Researcher: The target is a pyridoxamine 5'-phosphate oxidase family protein from Bifidobacterium, or possibly one domain of it: MDVRQEFLRIMDTQKLMALATSVDGQPDVRMIGFVYDKVNKVIYFVTYPKSAKVEQIRQNDKVAFTTLPAERIECVRGEGVARPSSRTLEEVAPVLEEKRPGYMEHIKRVRDRVALFEIVVDEVRVVLSDKKDHLLRV

The starting minibinder has 94 residues: SRRRTPEEEAAFREIQAMIRAKAAELRAKGRPVTDDEVYALQSELLDKFDKDIDVMMEALRELLAEKAREEGEPQPLVVADDLMFPPGLRILLQ

Predicted starting complex, target first:
């Protein structure tokens, strides 16, 4: 009924997404963990800067994603711009820890080897159990 | 995922060999693996294979799949997220 509330619920409860990148028309895709920040309207993910996905994003910052359903056939699909975050891991720690308890403990052990990225999203498709795509401007 | 190059395949095998050797070493101590031991191996792998991060994740996933098959148990997905690397290593080192 309220597509925005369903969007927020799915982003809060699902933990993984498939993140698609491309360079020169060649797509690549992998699973990542994510956390949605409803105040700043960005999707955070923490990754190793030396990974292929980071170099691909540097070359072409356009990305697509779908969250992974867990227990119900629901997901959020969208497109956006991925970039290194101007915020620090410490600044976003409350948001990260709320969804993923214990996440900051793991990060501290590898703090010098990881970086915070964000995906800026304007519009998504919210796929609900009625099997319909609901467009939402976030 | 695309095929690994010969250089990537060598890194893949070396990463798995390092993890297997460390697991044997730590199991010989007869006690549960510690967090410091898990993170020390993670740090060593990241230092040595910092340009092979994606290969390292593949190597870890294959070792976890192998362990699950040998034990006759499906395993939850533990390495879908770069930061779940330490839990995956802990499983392998125990």
């Amino acid at each position: 009924m309220d597509v925005r509330q369903e969007f927020l619920r799915i982003m809060d409860t699902q933990k993984l997404m498939a993140l698609a990148t491309s360079v020169d028309g060649q797509p690549d895709v992998r699973m990542i963990g994510f956390v949605y920040d409803k105040v700043n309207k960005v999707i955070y993910f923490v990754t190793y800067p030396k990974s292929a996905k980071v170099e691909q994003i540097r070359q072409n910052d356009k990305v697509a994603f779908t969250t992974l359903p867990a227990e119900r056939i629901e997901c959020v699909r969208g497109e956006g711009v991925a970039r290194p975050s101007s915020r620090t891991l410490e600044e976003v720690a409350p948001v990260l820890e709320e969804k993923r308890p214990g996440y900051m403990e793991h990060i501290k052990r590898v703090r010098d080897r990881v970086a915070l990225f964000e995906i800026v999203v304007d519009e998504v498709r919210v796929v609900l159990s009625d099997k319909k795509d609901h467009l939402l401007r976030v | 995922s695309r095929r690994r190059t010969p250089e990537e395949e060598a890194a893949f095998r070396e990463i798995q060999a390092m993890i297997r050797a460390k697991a044997a070493e730590l199991r010989a101590k007869g006690r549960p693996v510690t967090d410091d031991e898990v993170y020390a191996l993670q740090s060593e792998l990241l230092d040595k294979f910092d340009k092979d991060i994606d290969v390292m994740m593949e190597a870890l996933r294959e070792l976890l799949a192998e362990k699950a098959r040998e034990e006759g148990e499906p395993q939850p997905l533990v390495v879908a997220d770069d930061l779940m690397f330490p839990p995956g290593l802990r499983i392998l080192l125990q």

Where does it sit?

Modeller: All structures and binding effects here are computed, not measured. The binder's loop residues 80 to 83 lie against the target's Met31, Val46, Tyr48, Tyr103 and Ile107, with Asp81 and Asp82 pairing with the target's Arg100 and Lys53. The binder's second helix meets the target's His106, Arg109 and Arg113, and its third reaches Tyr48 and Ala52. The best design so far is the incumbent.

Researcher: The binder's Ile53 rests on the target's Tyr48, and Asp54 hydrogen-bonds to the target's Ala52 backbone. Is Ile53Asp with Asp54Trp neutral for binding?

Modeller: No, it's predicted to be very detrimental. The mutant has no reliable placement. A charge against the aromatic ring and a bulky group in place of the backbone's partner could both contribute.

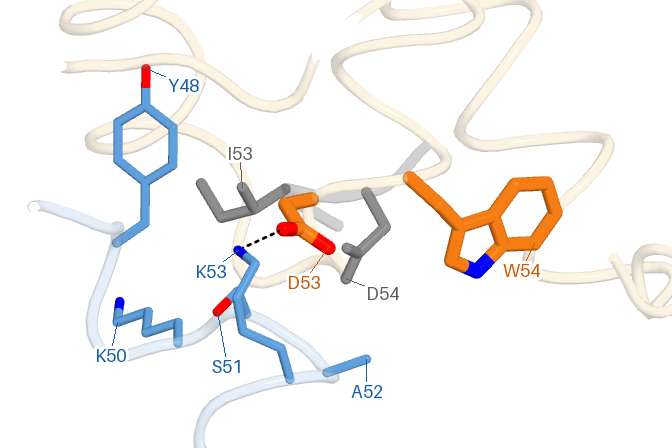
Ile53Asp and Asp54Trp near Tyr48 and Ala52, with old side chains gray, new ones orange and target residues blue. In every panel, a dashed line is a polar contact in that particular model; the text counts only contacts that most of the models share.

Researcher: Asp35 has no steady contact, while Asp50 forms a salt bridge with the target's Lys50. Is binding lost with Asp35Val and Asp50Tyr?

Modeller: No, predicted binding is preserved, and the incumbent stays. Val35 makes no lasting contact. Tyr50 lies against the target's Tyr48, Lys50 and Arg113 and hydrogen-bonds to the Arg113 backbone, perhaps offsetting the lost bridge.

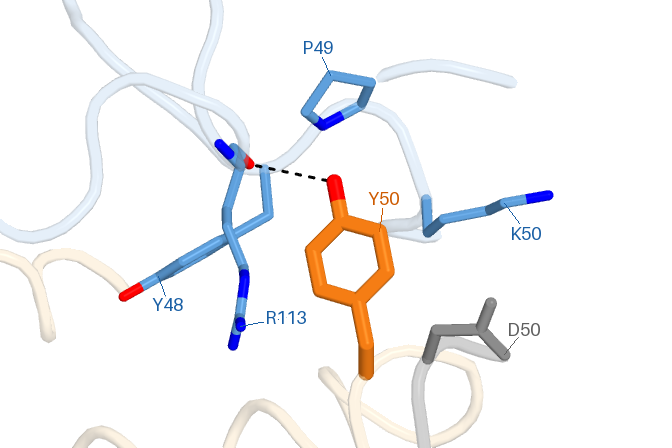
Asp50Tyr beside the target's Tyr48, Lys50 and Arg113.

Researcher: Leu83 nestles among the target's Val46, Tyr103 and Ile107, and Ile53 meets its Tyr48. Would Ile53Leu with Leu83Phe strengthen the grip?

Modeller: No, the modelled grip weakens. Leu53 keeps its partner, but the binder shifts, Phe83 moves to the target's Tyr48, and Asp82 loses its hydrogen bond to the target's Thr47. The ring may not fit where leucine did.

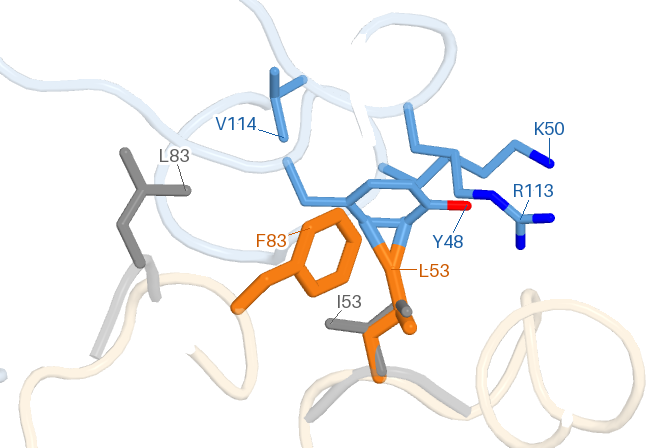
Leu83Phe and Ile53Leu near the target's Tyr48 and Arg113, with the old binder laid onto the new pose.

Researcher: Leu77 grazes the target's Leu16, and Ala80 sits on its Met31. Is binding better after Leu77Phe and Ala80Ile, or not?

Modeller: Not better; it's predicted to be about unchanged, so neither is kept. Phe77 finds no steady partner and Ile80 only brushes the target's Met31. The binder's Val79 takes up that contact, which may compensate.

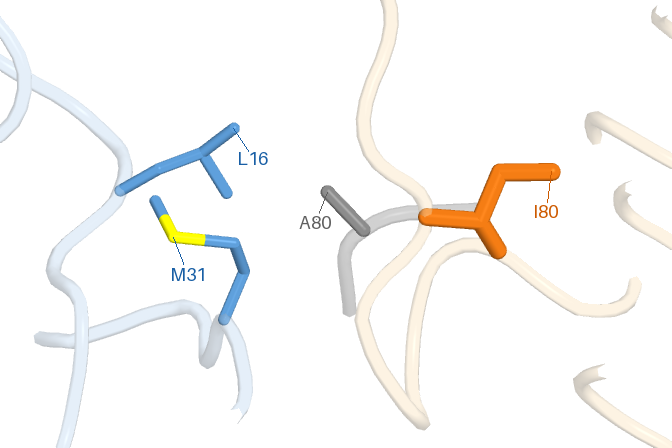
Ala80Ile near the target's Leu16 and Met31.

Researcher: Back to Ile53, on the target's Tyr48, and Asp54, on its Ala52 backbone. How does Ile53Leu with Asp54Arg fare against the incumbent?

Modeller: It fares far worse in the prediction. Leu53 retains its contact, but Arg54 holds nothing steadily. Arginine cannot accept a backbone hydrogen bond as aspartate can, and the target's nearby lysines may repel it.

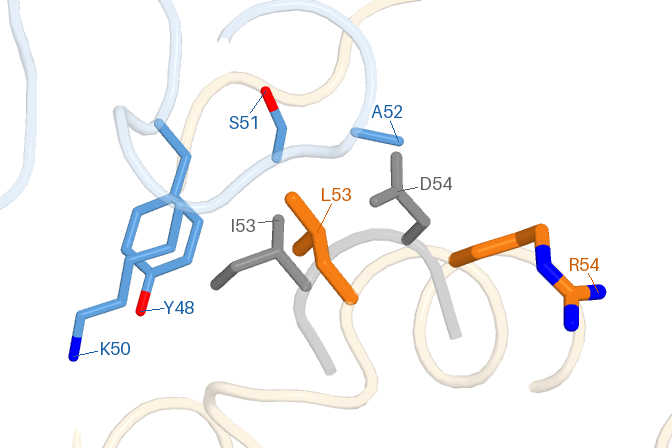
Ile53Leu and Asp54Arg near the target's Tyr48, Lys50 and Ala52.

Researcher: Phe85 skims the target's Tyr48, and Pro87 leans on its His106. Are Phe85Ile and Pro87Tyr together neutral?

Modeller: No, they're predicted to be beneficial, and this mutant becomes the incumbent. Ile85 settles on the target's Tyr48, while Tyr87 has no steady contact. The binder shifts: Asp81 gains a backbone hydrogen bond with the target's Met31, and Tyr39 loses its bond to the target's His106. The compact isoleucine may fit more closely, though the two effects can't be separated.

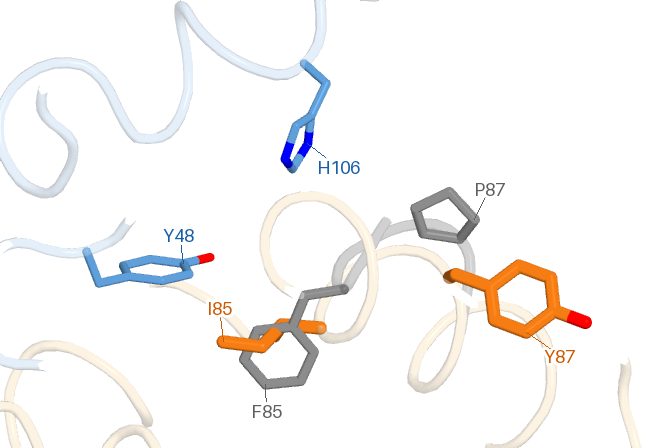
Phe85Ile and Pro87Tyr with the target's Tyr48 and His106.

Researcher: Ser43 just reaches the target's Arg113. Asp81 now touches the target's Arg30, bonds to its Met31 backbone and pairs with its Lys53. Is binding lost with Ser43Asn and Asp81Ser?

Modeller: Yes, predicted binding declines sharply, with no dependable pose. Removing a negative charge from this basic patch is the likelier cause.

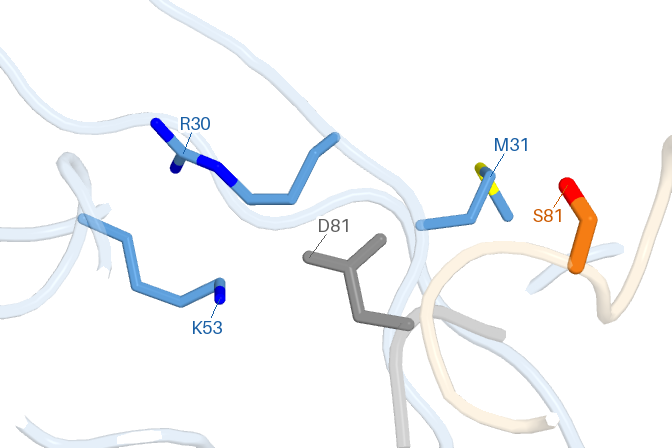
Asp81Ser near the target's Arg30, Met31 and Lys53, with the mutant laid onto the earlier pose.

Researcher: Gln42 brushes the target's His106, Arg109 and Val110. Asp54 lies against its Ser51 and bonds to its Ala52 backbone. Would Gln42Asp with Asp54Asn strengthen the grip?

Modeller: No, the computed grip is weaker. Asp42 only grazes the target's Val110, and Asn54 loses the backbone bond, despite new hydrogen bonds elsewhere. Asparagine keeps aspartate's shape, so the charge may matter.

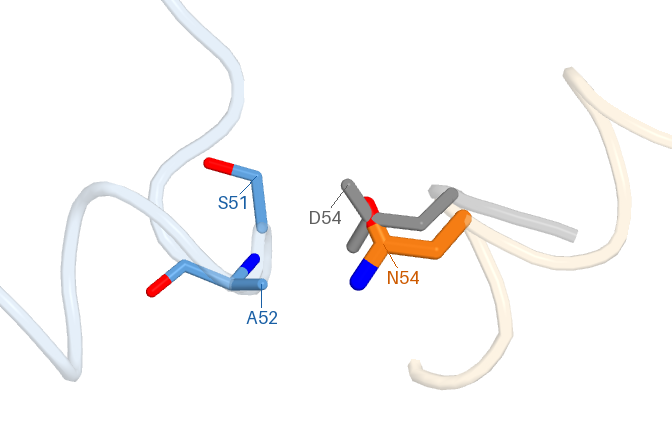
Asp54Asn beside the target's Ser51 and Ala52.

Researcher: With Gln42 and Asp54 starting from those same contacts, is binding better after Gln42Arg and Asp54His, or not?

Modeller: Not. It's predicted to be much worse, and the binder can't be placed with confidence. Arg42 could be repelled by the target's Arg109, and histidine may be a poor substitute at the Ala52 backbone.

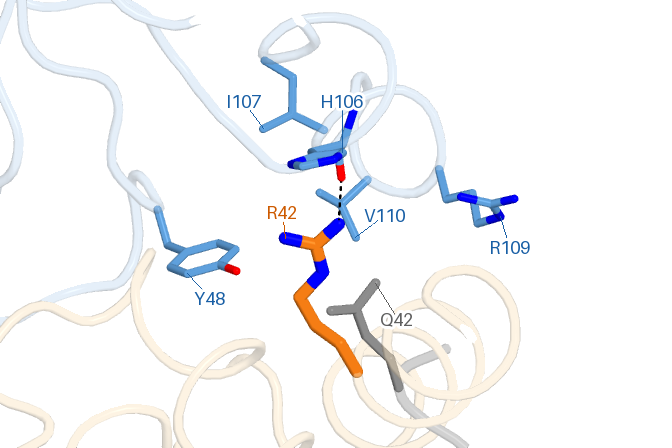
Gln42Arg near the target's His106, Arg109 and Val110.

Researcher: Ala28 has no steady contact, and Ala80 now rests on the target's Ile32. How does Ala28Gly with Ala80Leu compare with the incumbent?

Modeller: It fares better in the prediction and takes over as incumbent. Gly28 still has no partner, but Leu80 covers the target's Leu16 and Met31. The pose shifts, restoring Tyr39's bond to the target's His106 and dropping Asp81's backbone bond. Leucine may reach this hydrophobic patch better than alanine or isoleucine, although neither replacement is tested alone.

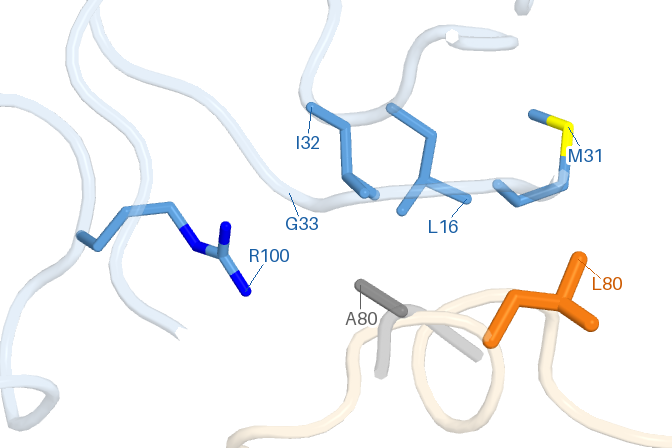
Ala80Leu among the target's Leu16, Met31 and Ile32.

Researcher: Leu83 sits among the target's Val46, Tyr103 and Ile107, while Ile91 has no steady contact. Is Leu83Pro with Ile91Arg neutral?

Modeller: No, it's predicted to be highly detrimental. Pro83 keeps those partners and Arg91 finds none, so their own contacts don't explain it. Proline may distort the loop, since Leu80 leaves the target's Met31 and Asp81 stops resting on its Tyr103.

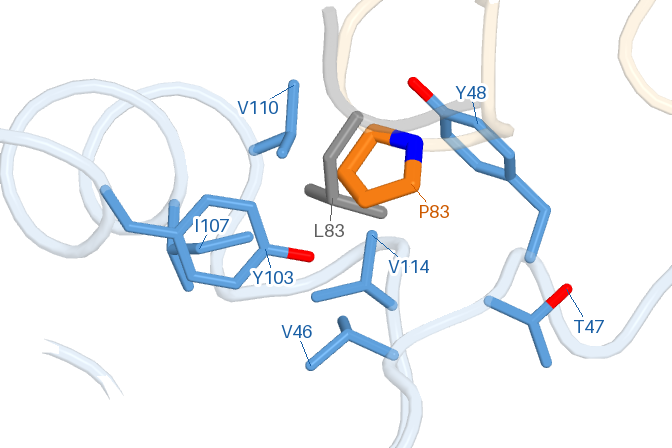
Leu83Pro among the target's Val46, Tyr103 and Ile107.

Researcher: Tyr39 hydrogen-bonds to the target's His106 and lies along its Arg109, and Asp47 pairs with its Arg113. Is binding lost with Tyr39Ala and Asp47Leu?

Modeller: Yes, modelled binding falls steeply. Ala39 still touches the target's Arg109 but loses the hydrogen bond, and Leu47 cannot form the salt bridge. Losing both polar links probably loosens this helix.

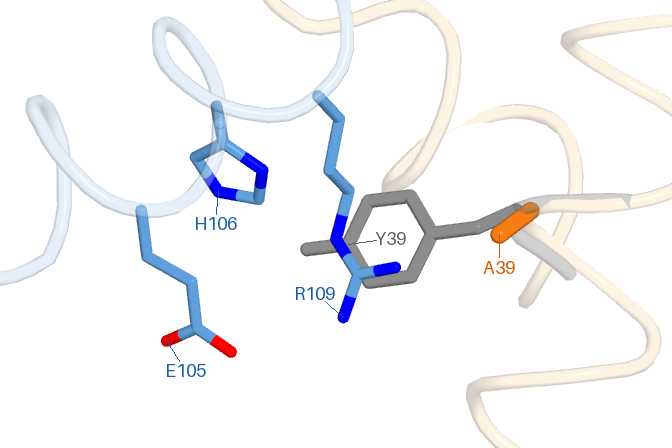
Tyr39Ala near the target's Glu105, His106 and Arg109.

Researcher: Lys51 has no steady partner, and Met84 lies on the target's Tyr103 and His106. Would Lys51Glu with Met84Gly strengthen the grip?

Modeller: No, it's expected to weaken it. Glu51 gains a salt bridge to the target's Lys50, but Gly84 loses both contacts and Leu80 leaves its patch. Lost packing and a floppier loop probably outweigh the new bridge.

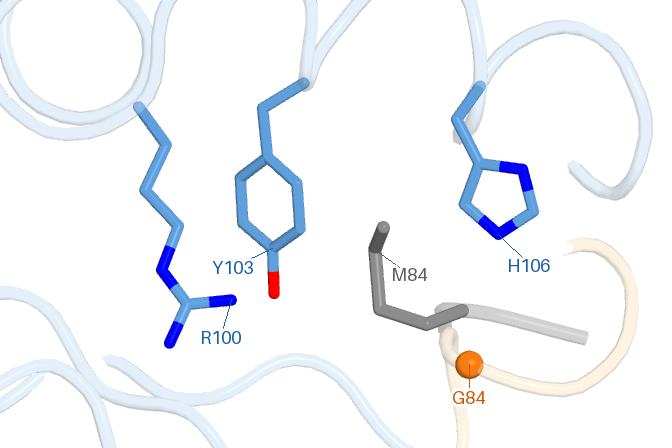
Met84Gly near the target's Tyr103 and His106.

Researcher: Asp81 now pairs with the target's Arg100 and hydrogen-bonds to its Tyr103. Asp82 touches its Tyr48 and pairs with its Lys53. Is binding better after Asp81Ala and Asp82Gly, or not?

Modeller: Not. It's far worse in the prediction. Neither new residue holds the target, and the binder shifts. The two acids probably anchor the loop.

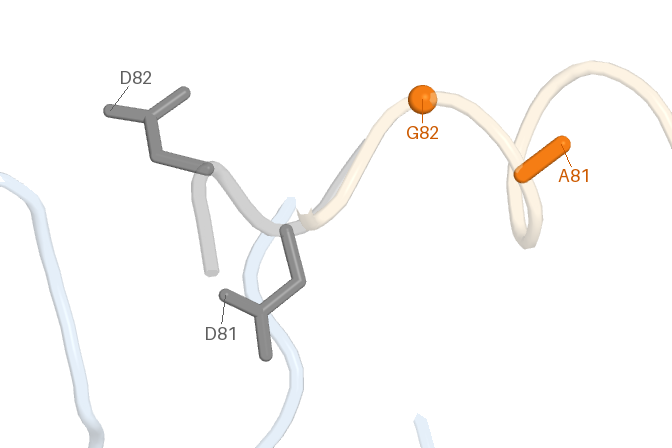
Asp81Ala and Asp82Gly, with the old binder laid onto the new pose and no target residue close enough to draw.

Researcher: The binder's Lys48 has no steady contact, and Leu83 meets the target's Val46, Tyr103 and Ile107. How does Lys48Arg with Leu83Pro fare?

Modeller: Predicted binding is far worse than the incumbent's. Arg48 gains no partner, Pro83 loses the target's Tyr103, and Leu80 leaves its patch. A second large drop with proline, beside a mild replacement, points toward position 83.

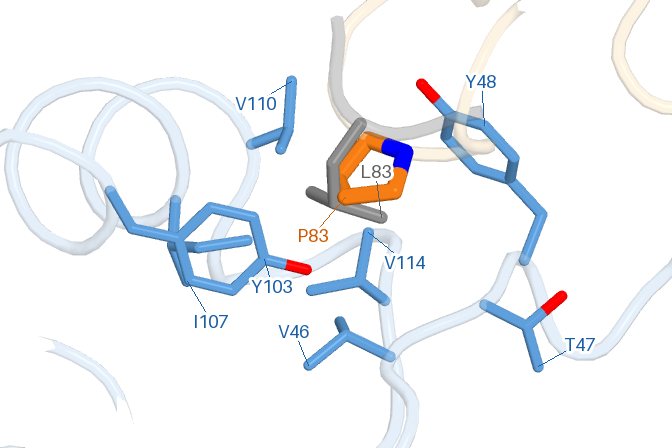
Leu83Pro beside the target's Val46, Tyr103 and Ile107.

Researcher: Asp54 touches the target's Ser51 and bonds to its Ala52 backbone, while Leu77 brushes its Leu16 and Leu68. Is Asp54Asn with Leu77Arg neutral?

Modeller: No, it's strongly detrimental in the prediction. Asn54 again loses the bond, Arg77 has no steady contact, and Leu80 slips off its patch. A charge near those target leucines may add to the cost.

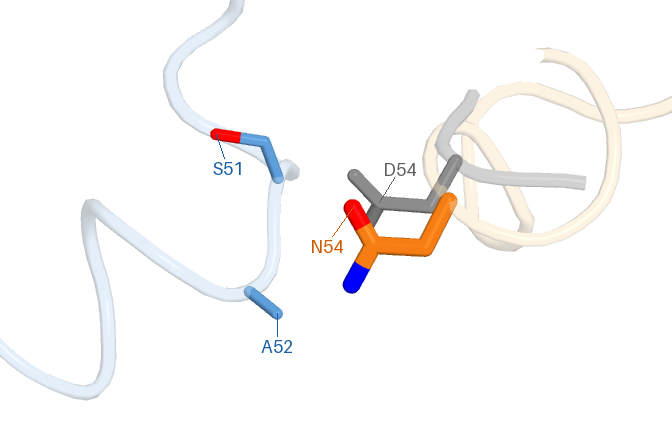
Asp54Asn near the target's Ser51 and Ala52.

Researcher: Arg2 has no steady contact, and Asp81 holds the target's Gly33, Arg100 and Tyr103. Is binding lost with Arg2Thr and Asp81Tyr?

Modeller: Yes, computed binding declines greatly. Thr2 contacts nothing steadily. Tyr81 lies against the target's Leu16, Ile32 and Gly33 and hydrogen-bonds to its Arg100, but that apparently can't replace the salt bridge and the Tyr103 bond.

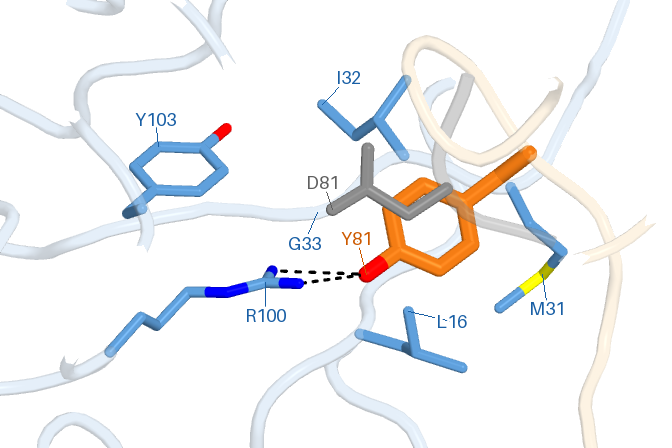
Asp81Tyr among the target's Leu16, Gly33, Arg100 and Tyr103.

Researcher: Gln42 skims the target's Tyr48, Arg109 and Val110, and Asp50 pairs with its Lys50. Would Gln42Lys with Asp50Glu strengthen the grip?

Modeller: No, the predicted grip is much weaker. Lys42 hydrogen-bonds to the target's Tyr48 and rests on its Val110, and Glu50 keeps the bridge, so these contacts don't explain the drop. Positive charge near the target's arginines may be unwelcome.

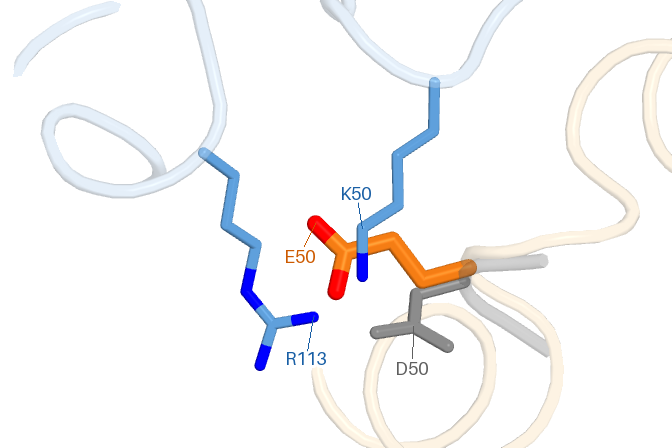
Asp50Glu beside the target's Lys50 and Arg113.

Researcher: Which design is best overall?

Modeller: The one carrying Phe85Ile, Pro87Tyr, Ala28Gly and Ala80Leu. It's predicted to bind far better than the start, with a confidently modelled interface: SRRRTPEEEAAFREIQAMIRAKAAELRGKGRPVTDDEVYALQSELLDKFDKDIDVMMEALRELLAEKAREEGEPQPLVVLDDLMIPYGLRILLQ

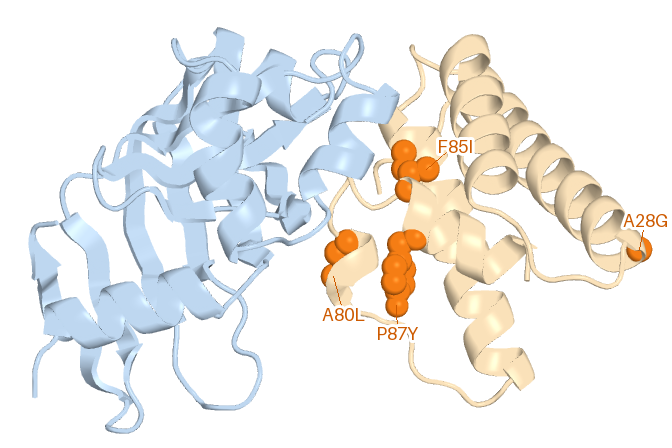
The final complex, with the target pale blue, the binder pale orange and side chains that differ from the start as orange spheres.

Researcher: What does this target want from a binder?

Modeller: Replacements come in pairs, so single preferences are inferences. The predictions favor a loop mixing hydrophobic and acidic side chains. In the binder, that means leucine at 80 for the target's Leu16 and Met31, aspartates at 81 and 82 for its Arg100 and Lys53, leucine at 83 for its Val46, Tyr103 and Ile107, and methionine at 84 for its Tyr103 and His106.

Around the loop, they favor isoleucines at 53 and 85 against the target's Tyr48, Asp54 at its Ala52 backbone, Tyr39 at its His106 and Asp47 at its Arg113. Position 50 appears to accept either aspartate or tyrosine.

They disfavor replacing Asp54 or Asp81, putting proline or phenylalanine at 83 or glycine at 84, and adding positive charge at 42, beside an already basic surface.